# Side-chain replacements in a minibinder for an ATP-binding protein

Target, an ATP-binding protein: MNEQAISPPDDSPGSCPPTEALHSAEVFDGEPGCISQARALADHFLGRLVSEWMAVLGPHTRNDLMLAVSELVTNAERYSHGPYLLELEGTAERISITVYDSSSALPVFYAPDPSRLGGHGMEIVVALCDRVTAERVPVGKRIRAEFTLSS

Starting binder: NNNRRFRMKYENEKEEEELFEVLEEVSEEAYPRAGGITPNKFIKAQLKLAVELERSDEELTYDELLDILLDLINQ

This is the structural model for those sequences.
């Protein structure tokens, strides 16, 4: 999602970044069962998106989300030697999945590149989602995958 | 050590680098004050800080960033 550079004014119409989105985040240690817990968080998130945001899910949306979450979290556990954080954000029109990991004390830099996603999981995420990015962050990196909800 | 203000909503490499530097300094100051915290627990606090700062439009000072990190460490 493009970052909003506009400072929030008191009453400017239509120029503010979206401030209303369902948000859920949880930190995981990578112990056995964490991937199952991450999937449970995503399932709960979808339930809230439907009930609170009136989202209409397509026939594949739940399975696609669960698969993308599983693959992103598996990637973090494979390449991180510490905790990771799963963040979910969405509206009735879109979902964003972000995994922050702490690959080490050193920054890890990734550019989006479908051919470099040589493991099976990242190819799946790229195929499922409208956009996949990876960015350096102070603690390590984040991988963000976004897709549009459609009926 | 000054009143410079920082925000997570950066748009260029210079602002990104300044933010990374201050967060590294904050982390270096916070770690010894955490009284024997395990590395994993400290990393968890850093991850939570990163998410909080990305969602915030506030400009924060060094001391405010340090206070937030120390609070996250003690939750």
């Amino acid at each position: 999602m493009n970052e909003q550079a506009i400072s929030p004014p008191d009453d400017s119409p239509g120029s503010c970044p979206p401030t209303e989105a369902l948000h859920s985040a949880e930190v995981f240690d990578g112990e056995p069962g964490c991937i199952s817990q991450a999937r449970a968080l995503a399932d709960h998130f979808l339930g809230r998106l439907v009930s609170e945001w009136m989202a209409v899910l397509g026939p594949h949306t739940r399975n696609d989300l669960m698969l993308a979450v599983s693959e992103l979290v598996t990637n973090a556990e494979r390449y991180s030697h510490g905790p990771y954080l799963l963040e979910l954000e969405g509206t009735a029109e879109r979902i964003s999945i972000t995994v922050y990991d702490s690959s080490s004390a050193l920054p890890v830099f990734y550019a989006p590149d479908p051919s470099r996603l040589g493991g099976h999981g990242m190819e799946i995420v790229v195929a499922l989602c409208d956009r996949v990015t990876a960015e350096r962050v102070p603690v390590g990196k984040r991988i963000r995958a976004e897709f549009t909800l459609s009926s | 050590n000054n009143n410079r203000r920082f925000r997570m909503k950066y748009e260029n490499e210079k602002e990104e680098e300044e933010l990374f530097e201050v967060l590294e300094e904050v982390s270096e100051e916070a770690y010894p004050r955490a009284g024997g915290i395990t590395p994993n627990k400290f990393i968890k606090a850093q991850l939570k800080l990163a998410v909080e700062l990305e969602r915030s439009d506030e400009e924060l000072t060094y001391d405010e960033l340090l206070d937030i990190l120390l609070d996250l460490i003690n939750q």

All structures and binding outcomes here were predicted by computation rather than measured.

## I to W at position 43, R to T at position 55

Predicted affinity after these replacements stood below that of the starting binder, which remained the running best. In the binder's second helix, I43 had rested on target P83, while R55 had hydrogen-bonded to target H23 and formed a salt bridge with E89. The variant could not be placed reliably. The bulky tryptophan may have fitted poorly, or the short, neutral threonine may have forfeited the arginine's partners.

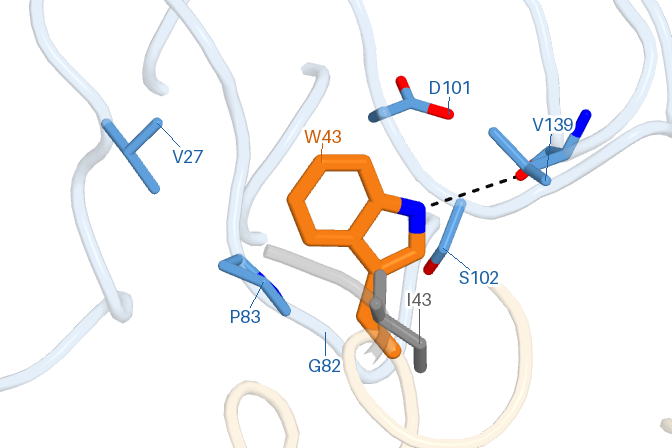
I to W at position 43 near target P83, S102 and V139, with the old side chain gray, the new orange and target residues blue. Here and below, any dashes link polar atoms that lie close in one sampled model; the discussion ignores those that don't recur across predictions.

## E to K at position 52, D to E at position 67

As modeled, this pair appeared to leave binding essentially unaffected, and it was not kept. Neither original residue had touched the target consistently, which may explain why even a charge reversal was tolerated, although the variant's placement was uncertain.

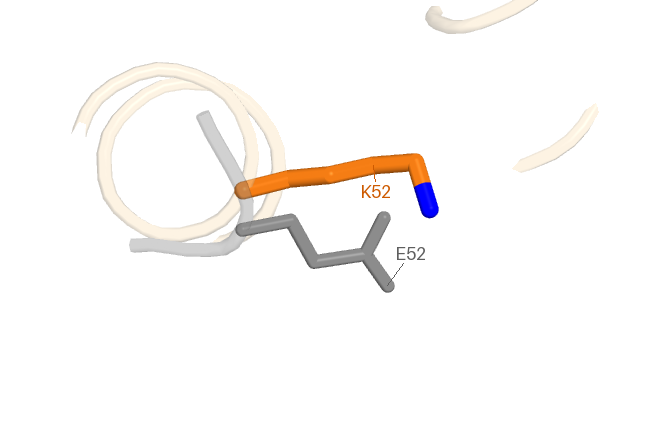
E to K at position 52, with no target residue close enough to draw.

## K to R at position 9, E to H at position 11

This variant's predicted affinity stayed roughly level with the running best, which was retained. Both positions lay in a binder loop and had lacked lasting target contacts. Where the new side chains sat relative to the target was unresolved.

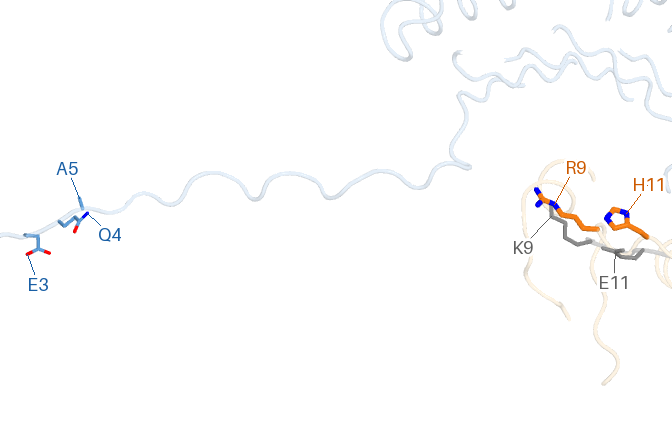
K to R at position 9 and E to H at position 11, with target E3, Q4 and A5.

## K to G at position 9, K to N at position 44

The model estimated that these replacements diminished binding, and both were dropped. Binder K44 had laid its hydrocarbon stem against target V27 and P83 and paired its charge with D29. No dependable complex emerged, but the shorter, uncharged asparagine seemed a likelier cause than the loop glycine.

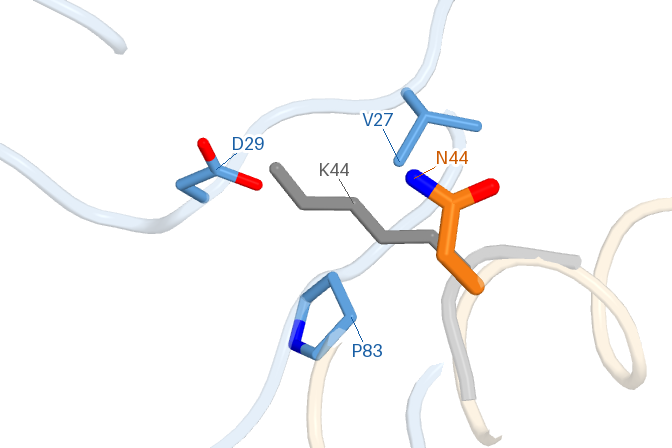
K to N at position 44, with target V27, D29 and P83.

## K to R at position 48

After this replacement, computed affinity was about the same, so lysine stayed. Both side chains leaned from the second helix onto target V27, consistent with their similar long stems and positive tips.

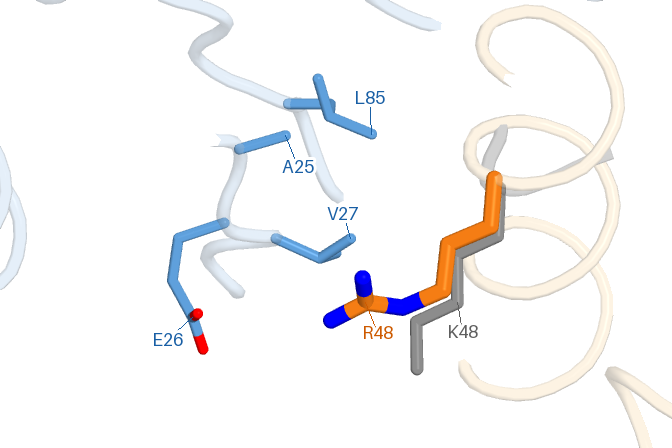
K to R at position 48, with target A25, E26, V27 and L85.

## L to F at position 47, V to L at position 51

Per the model, binding moved downward relative to the running best, which stood. Binder L47 had nestled among target P83, Y84, L85, Y100 and V139, and binder V51, one helical turn along, had shared L85 and Y100. Both replacements preserved hydrophobicity but added bulk, suggesting a patch with little spare room, though no reliable structure confirmed this.

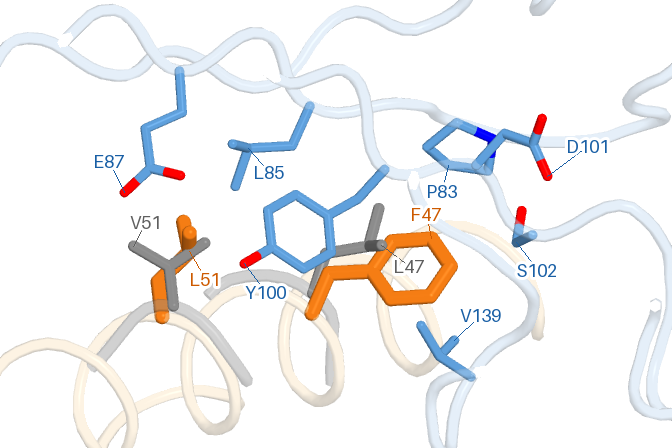
L to F at position 47 and V to L at position 51, overlaid on the earlier pose near target P83, L85 and Y100.

## K to E at position 44, R to E at position 55

Expected affinity after these charge reversals fell below that of the running best, and neither was kept. Binder K44 and R55 had formed salt bridges with target D29 and E89, respectively. The new arrangement was uncertain, but glutamates would plausibly repel both acidic partners.

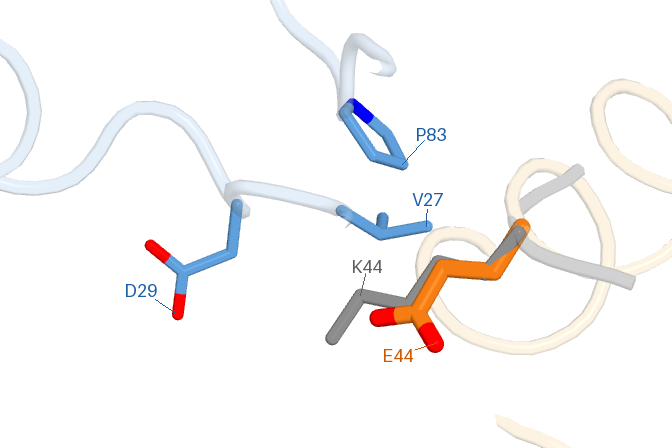
K to E at position 44, with target V27, D29 and P83.

## E to D at position 54

This replacement appeared to enhance modeled binding, and the variant became the running best. Binder E54, in the second helix, had paired with target R142 alone, whereas D54 bridged both R142 and R144. The shorter side chain apparently positioned its carboxylate well enough to outweigh the nearby negative charge of target E87.

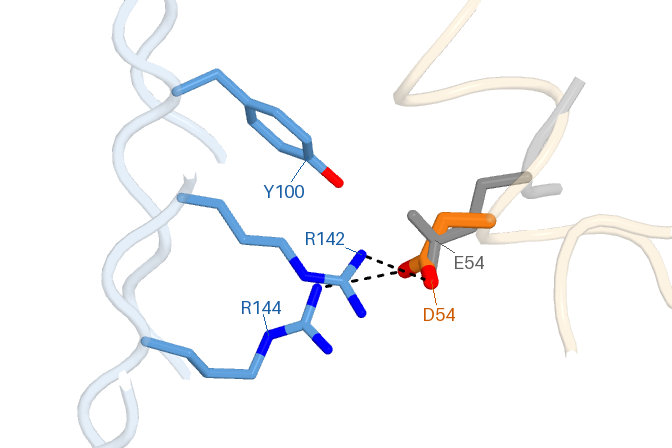
E to D at position 54, with target Y100, R142 and R144.

## K to R at position 48, L to F at position 49

This variant's predicted affinity rose far above the running best, and both replacements were carried forward. Binder R48 kept the contact with target V27, while neither residue at position 49 engaged the target steadily, so the contacts did not explain the gain. Arginine alone had earlier made little difference, hinting that phenylalanine, or the combination, acted through the binder's own fold.

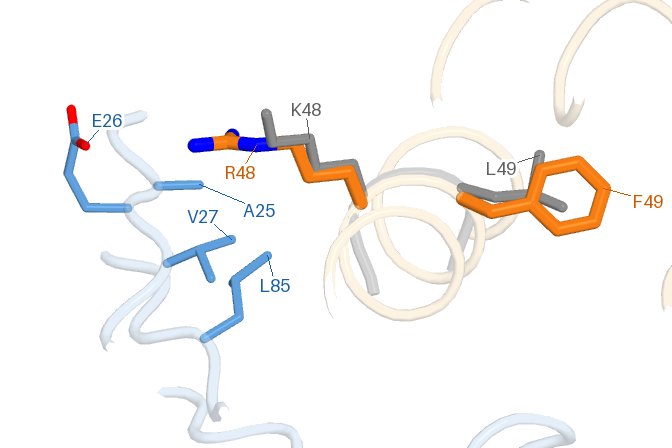
K to R at position 48 and L to F at position 49, with target V27 and L85.

## K to M at position 44, R to M at position 55

The model estimated that this pair greatly diminished binding, and it was discarded. In the running best, binder K44 had paired with target D29, and binder R55 had hydrogen-bonded to target H23. Methionine offers a long, flexible chain without the charged tip, so packing alone was probably insufficient, although the variant had no well-defined placement.

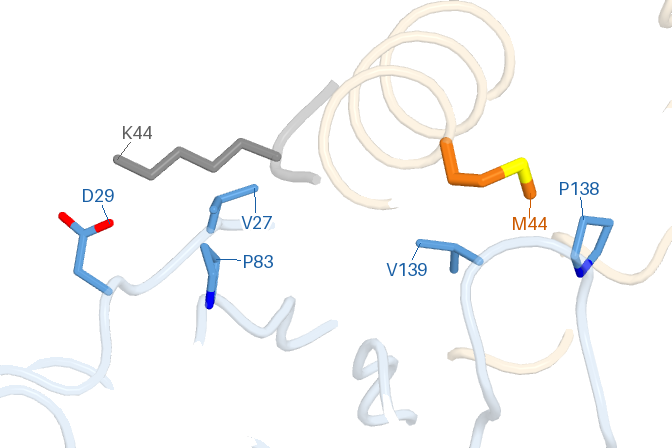
K to M at position 44, overlaid on the earlier pose near target V27, D29 and P83.

## N to R at position 40, I to V at position 43, R to E at position 55

After these replacements, computed affinity was much lower, and none was kept. Binder N40 had touched target P83, I43 had touched P83 and S102, and R55 had engaged H23. Placing glutamate near target E87 and E89 was a plausible liability, but with three changes and no trustworthy complex, the cause remained open.

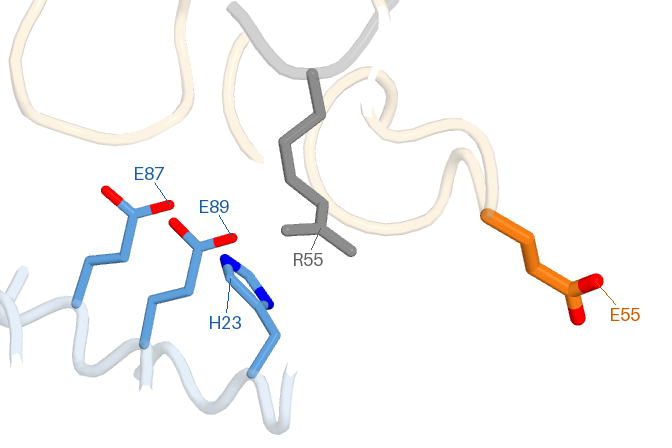
R to E at position 55, overlaid on the earlier pose near target H23, E87 and E89.

## L to V at position 23, P to E at position 39

Per the model, binding moved upward, giving a new running best. In the binder's first helix, V23 lay against target P138 as leucine had. Position 39, in the second helix, made no steady contact before or after. Elsewhere, binder L19 reached target P138 and binder N40 gained a hydrogen bond to target D29, while binder L47 lost touch with target V139. A small reseating of the helices may have helped, but neither replacement could be credited alone.

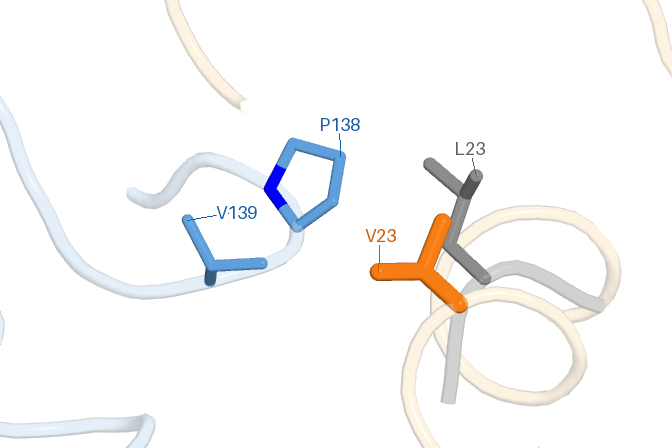
L to V at position 23, with target P138 and V139.

## K to L at position 44, F to V at position 49, R to I at position 55

Predicted affinity stood far below that of the running best, and the variant was set aside without a credible bound structure. Aliphatic residues could not reproduce the salt bridges from binder K44 and R55 to target D29 and E89. Removing binder F49 may have added to the loss.

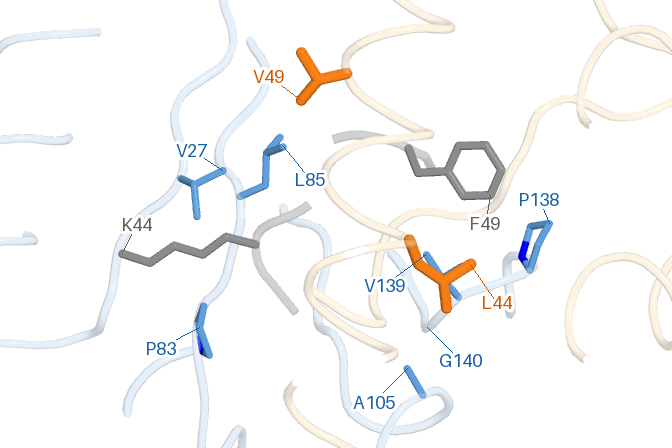
K to L at position 44 and F to V at position 49, overlaid on the earlier pose near target V27, P83 and P138.

## Q to L at position 46, L to V at position 47

As modeled, this pair appeared to impair binding severely, and it was dropped. Binder Q46 had rested on target V139, and binder L47 on target P83, Y84, L85, Y100 and D101. The new contacts were unresolved, but valine, shorter and less suited to helices, may have left that patch underfilled.

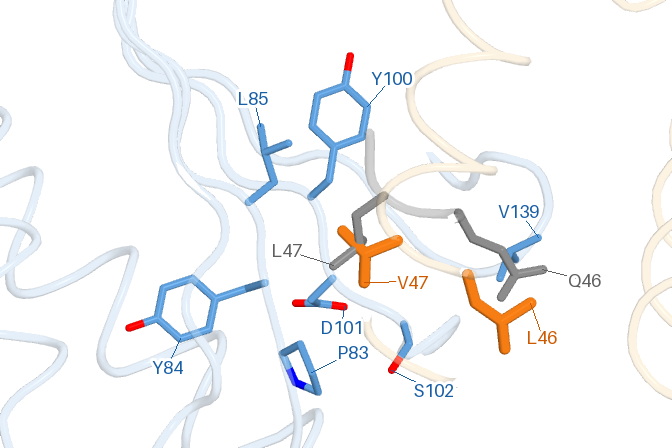
Q to L at position 46 and L to V at position 47, with target P83, Y84, L85, Y100 and V139.

## N to T at position 12

This variant's expected affinity stayed about level with the running best, so it was not adopted. Neither small polar residue at this binder loop position held a contact with the target.

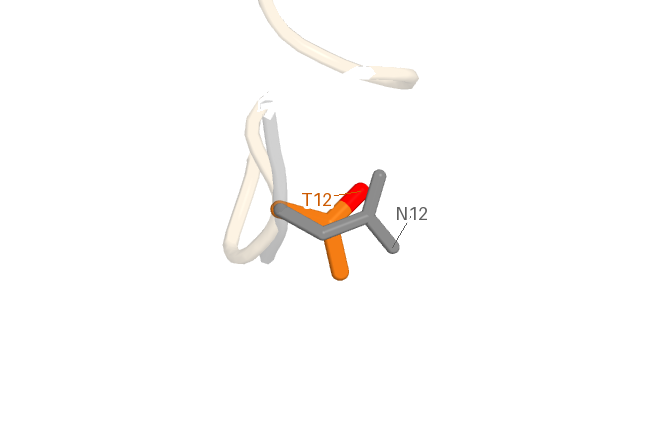
N to T at position 12, with no target residue near enough to show.

## N to T at position 12, L to V at position 19, P to K at position 32

The model estimated that these replacements boosted binding, and all three entered the running best. Binder V19 only grazed target P138, where leucine had packed, and positions 12 and 32 still lacked steady contacts, leaving the gain unexplained by the interface. Threonine alone had changed little, so the first-helix replacements perhaps mattered more, possibly because removing proline eased the helix backbone.

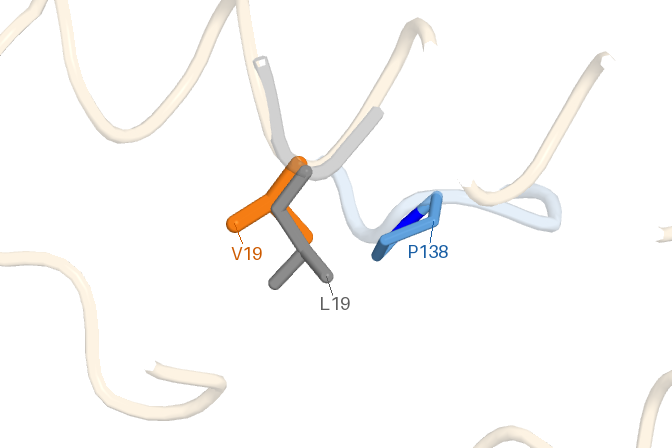
L to V at position 19, with target P138.

## D to Q at position 54, R to H at position 55

After these replacements, predicted affinity was lower, and the running best stood. Binder Q54 touched target Y100 and hydrogen-bonded to R142, but lacked aspartate's salt bridges to R142 and R144. Binder H55 hydrogen-bonded to target E87 and E89, giving up arginine's H23 contacts and E89 salt bridge. Hydrogen bonds seemed an incomplete substitute for charge pairs.

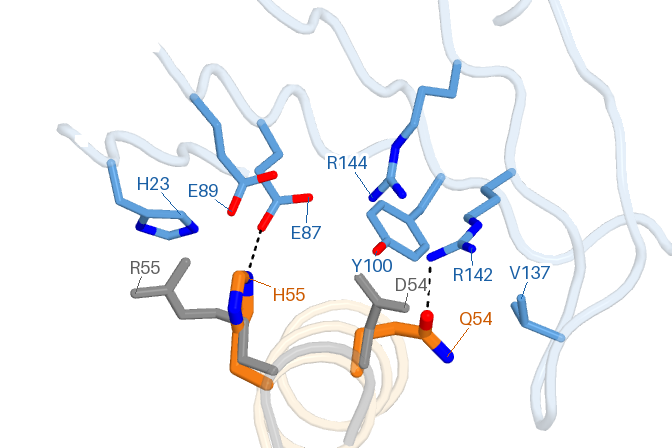
D to Q at position 54 and R to H at position 55, with target H23, E87, E89, R142 and R144.

## N to F at position 40, D to E at position 54

Per the model, binding moved downward from the running best, and neither replacement was kept. Binder F40 lay against target D29, G82 and P83 but lost asparagine's hydrogen bond to D29. Binder E54 paired only with target R144. As before, glutamate engaged one arginine where aspartate engaged two, although either replacement could have contributed.

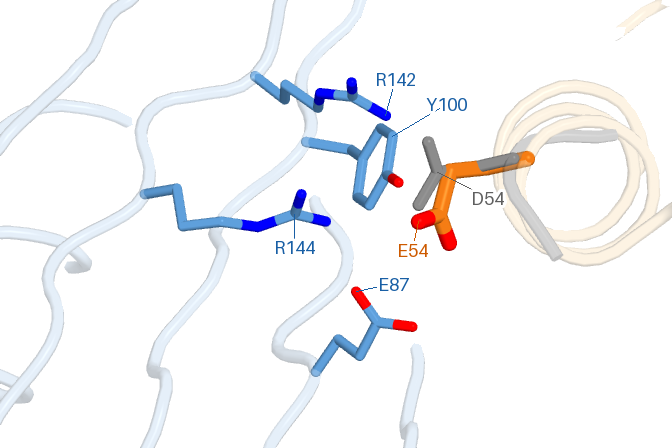
D to E at position 54, with target E87, Y100, R142 and R144.

## The resulting design and the target's preferences

The best design overall: NNNRRFRMKYETEKEEEEVFEVVEEVSEEAYKRAGGITENKFIKAQLRFAVELDRSDEELTYDELLDILLDLINQ

It carried T12, V19, V23, K32, E39, R48, F49 and D54, and its predicted binding was far better than that of the starting binder.

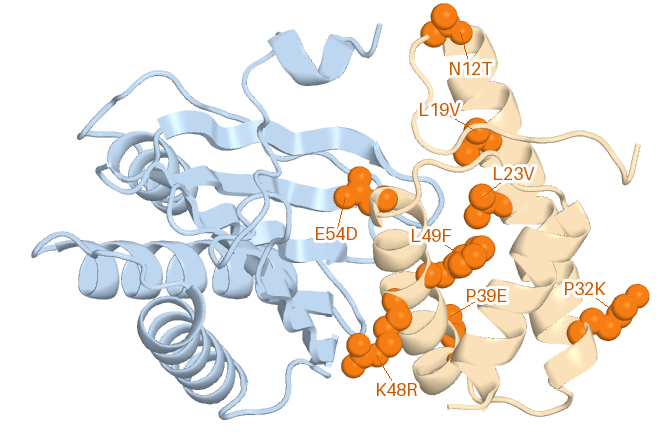
The final complex, with the target pale blue, the binder pale orange and side chains differing from the start as orange spheres.

The predictions favored a hydrophobic center of moderate size, with binder L47 and V51 on the patch around target L85 and Y100. Around it, binder I43 met target P83, Q46 met V139, and either arginine or lysine at position 48 met V27. From the binder's first helix, F20 covered target R136 to P138 and V23 touched P138.

They also favored complementary polar groups: binder K44 and N40 facing target D29, binder R55 facing H23 and E89, and a short acid at position 54 bridging target R142 and R144. Binder F49, E39 and K32 accompanied predicted gains without steady target contacts, but none was tested alone. The changes to avoid, each judged only in combination with others, were resizing the hydrophobic center, removing or reversing the positive charges at positions 44 and 55, and lengthening or neutralizing the acid at position 54.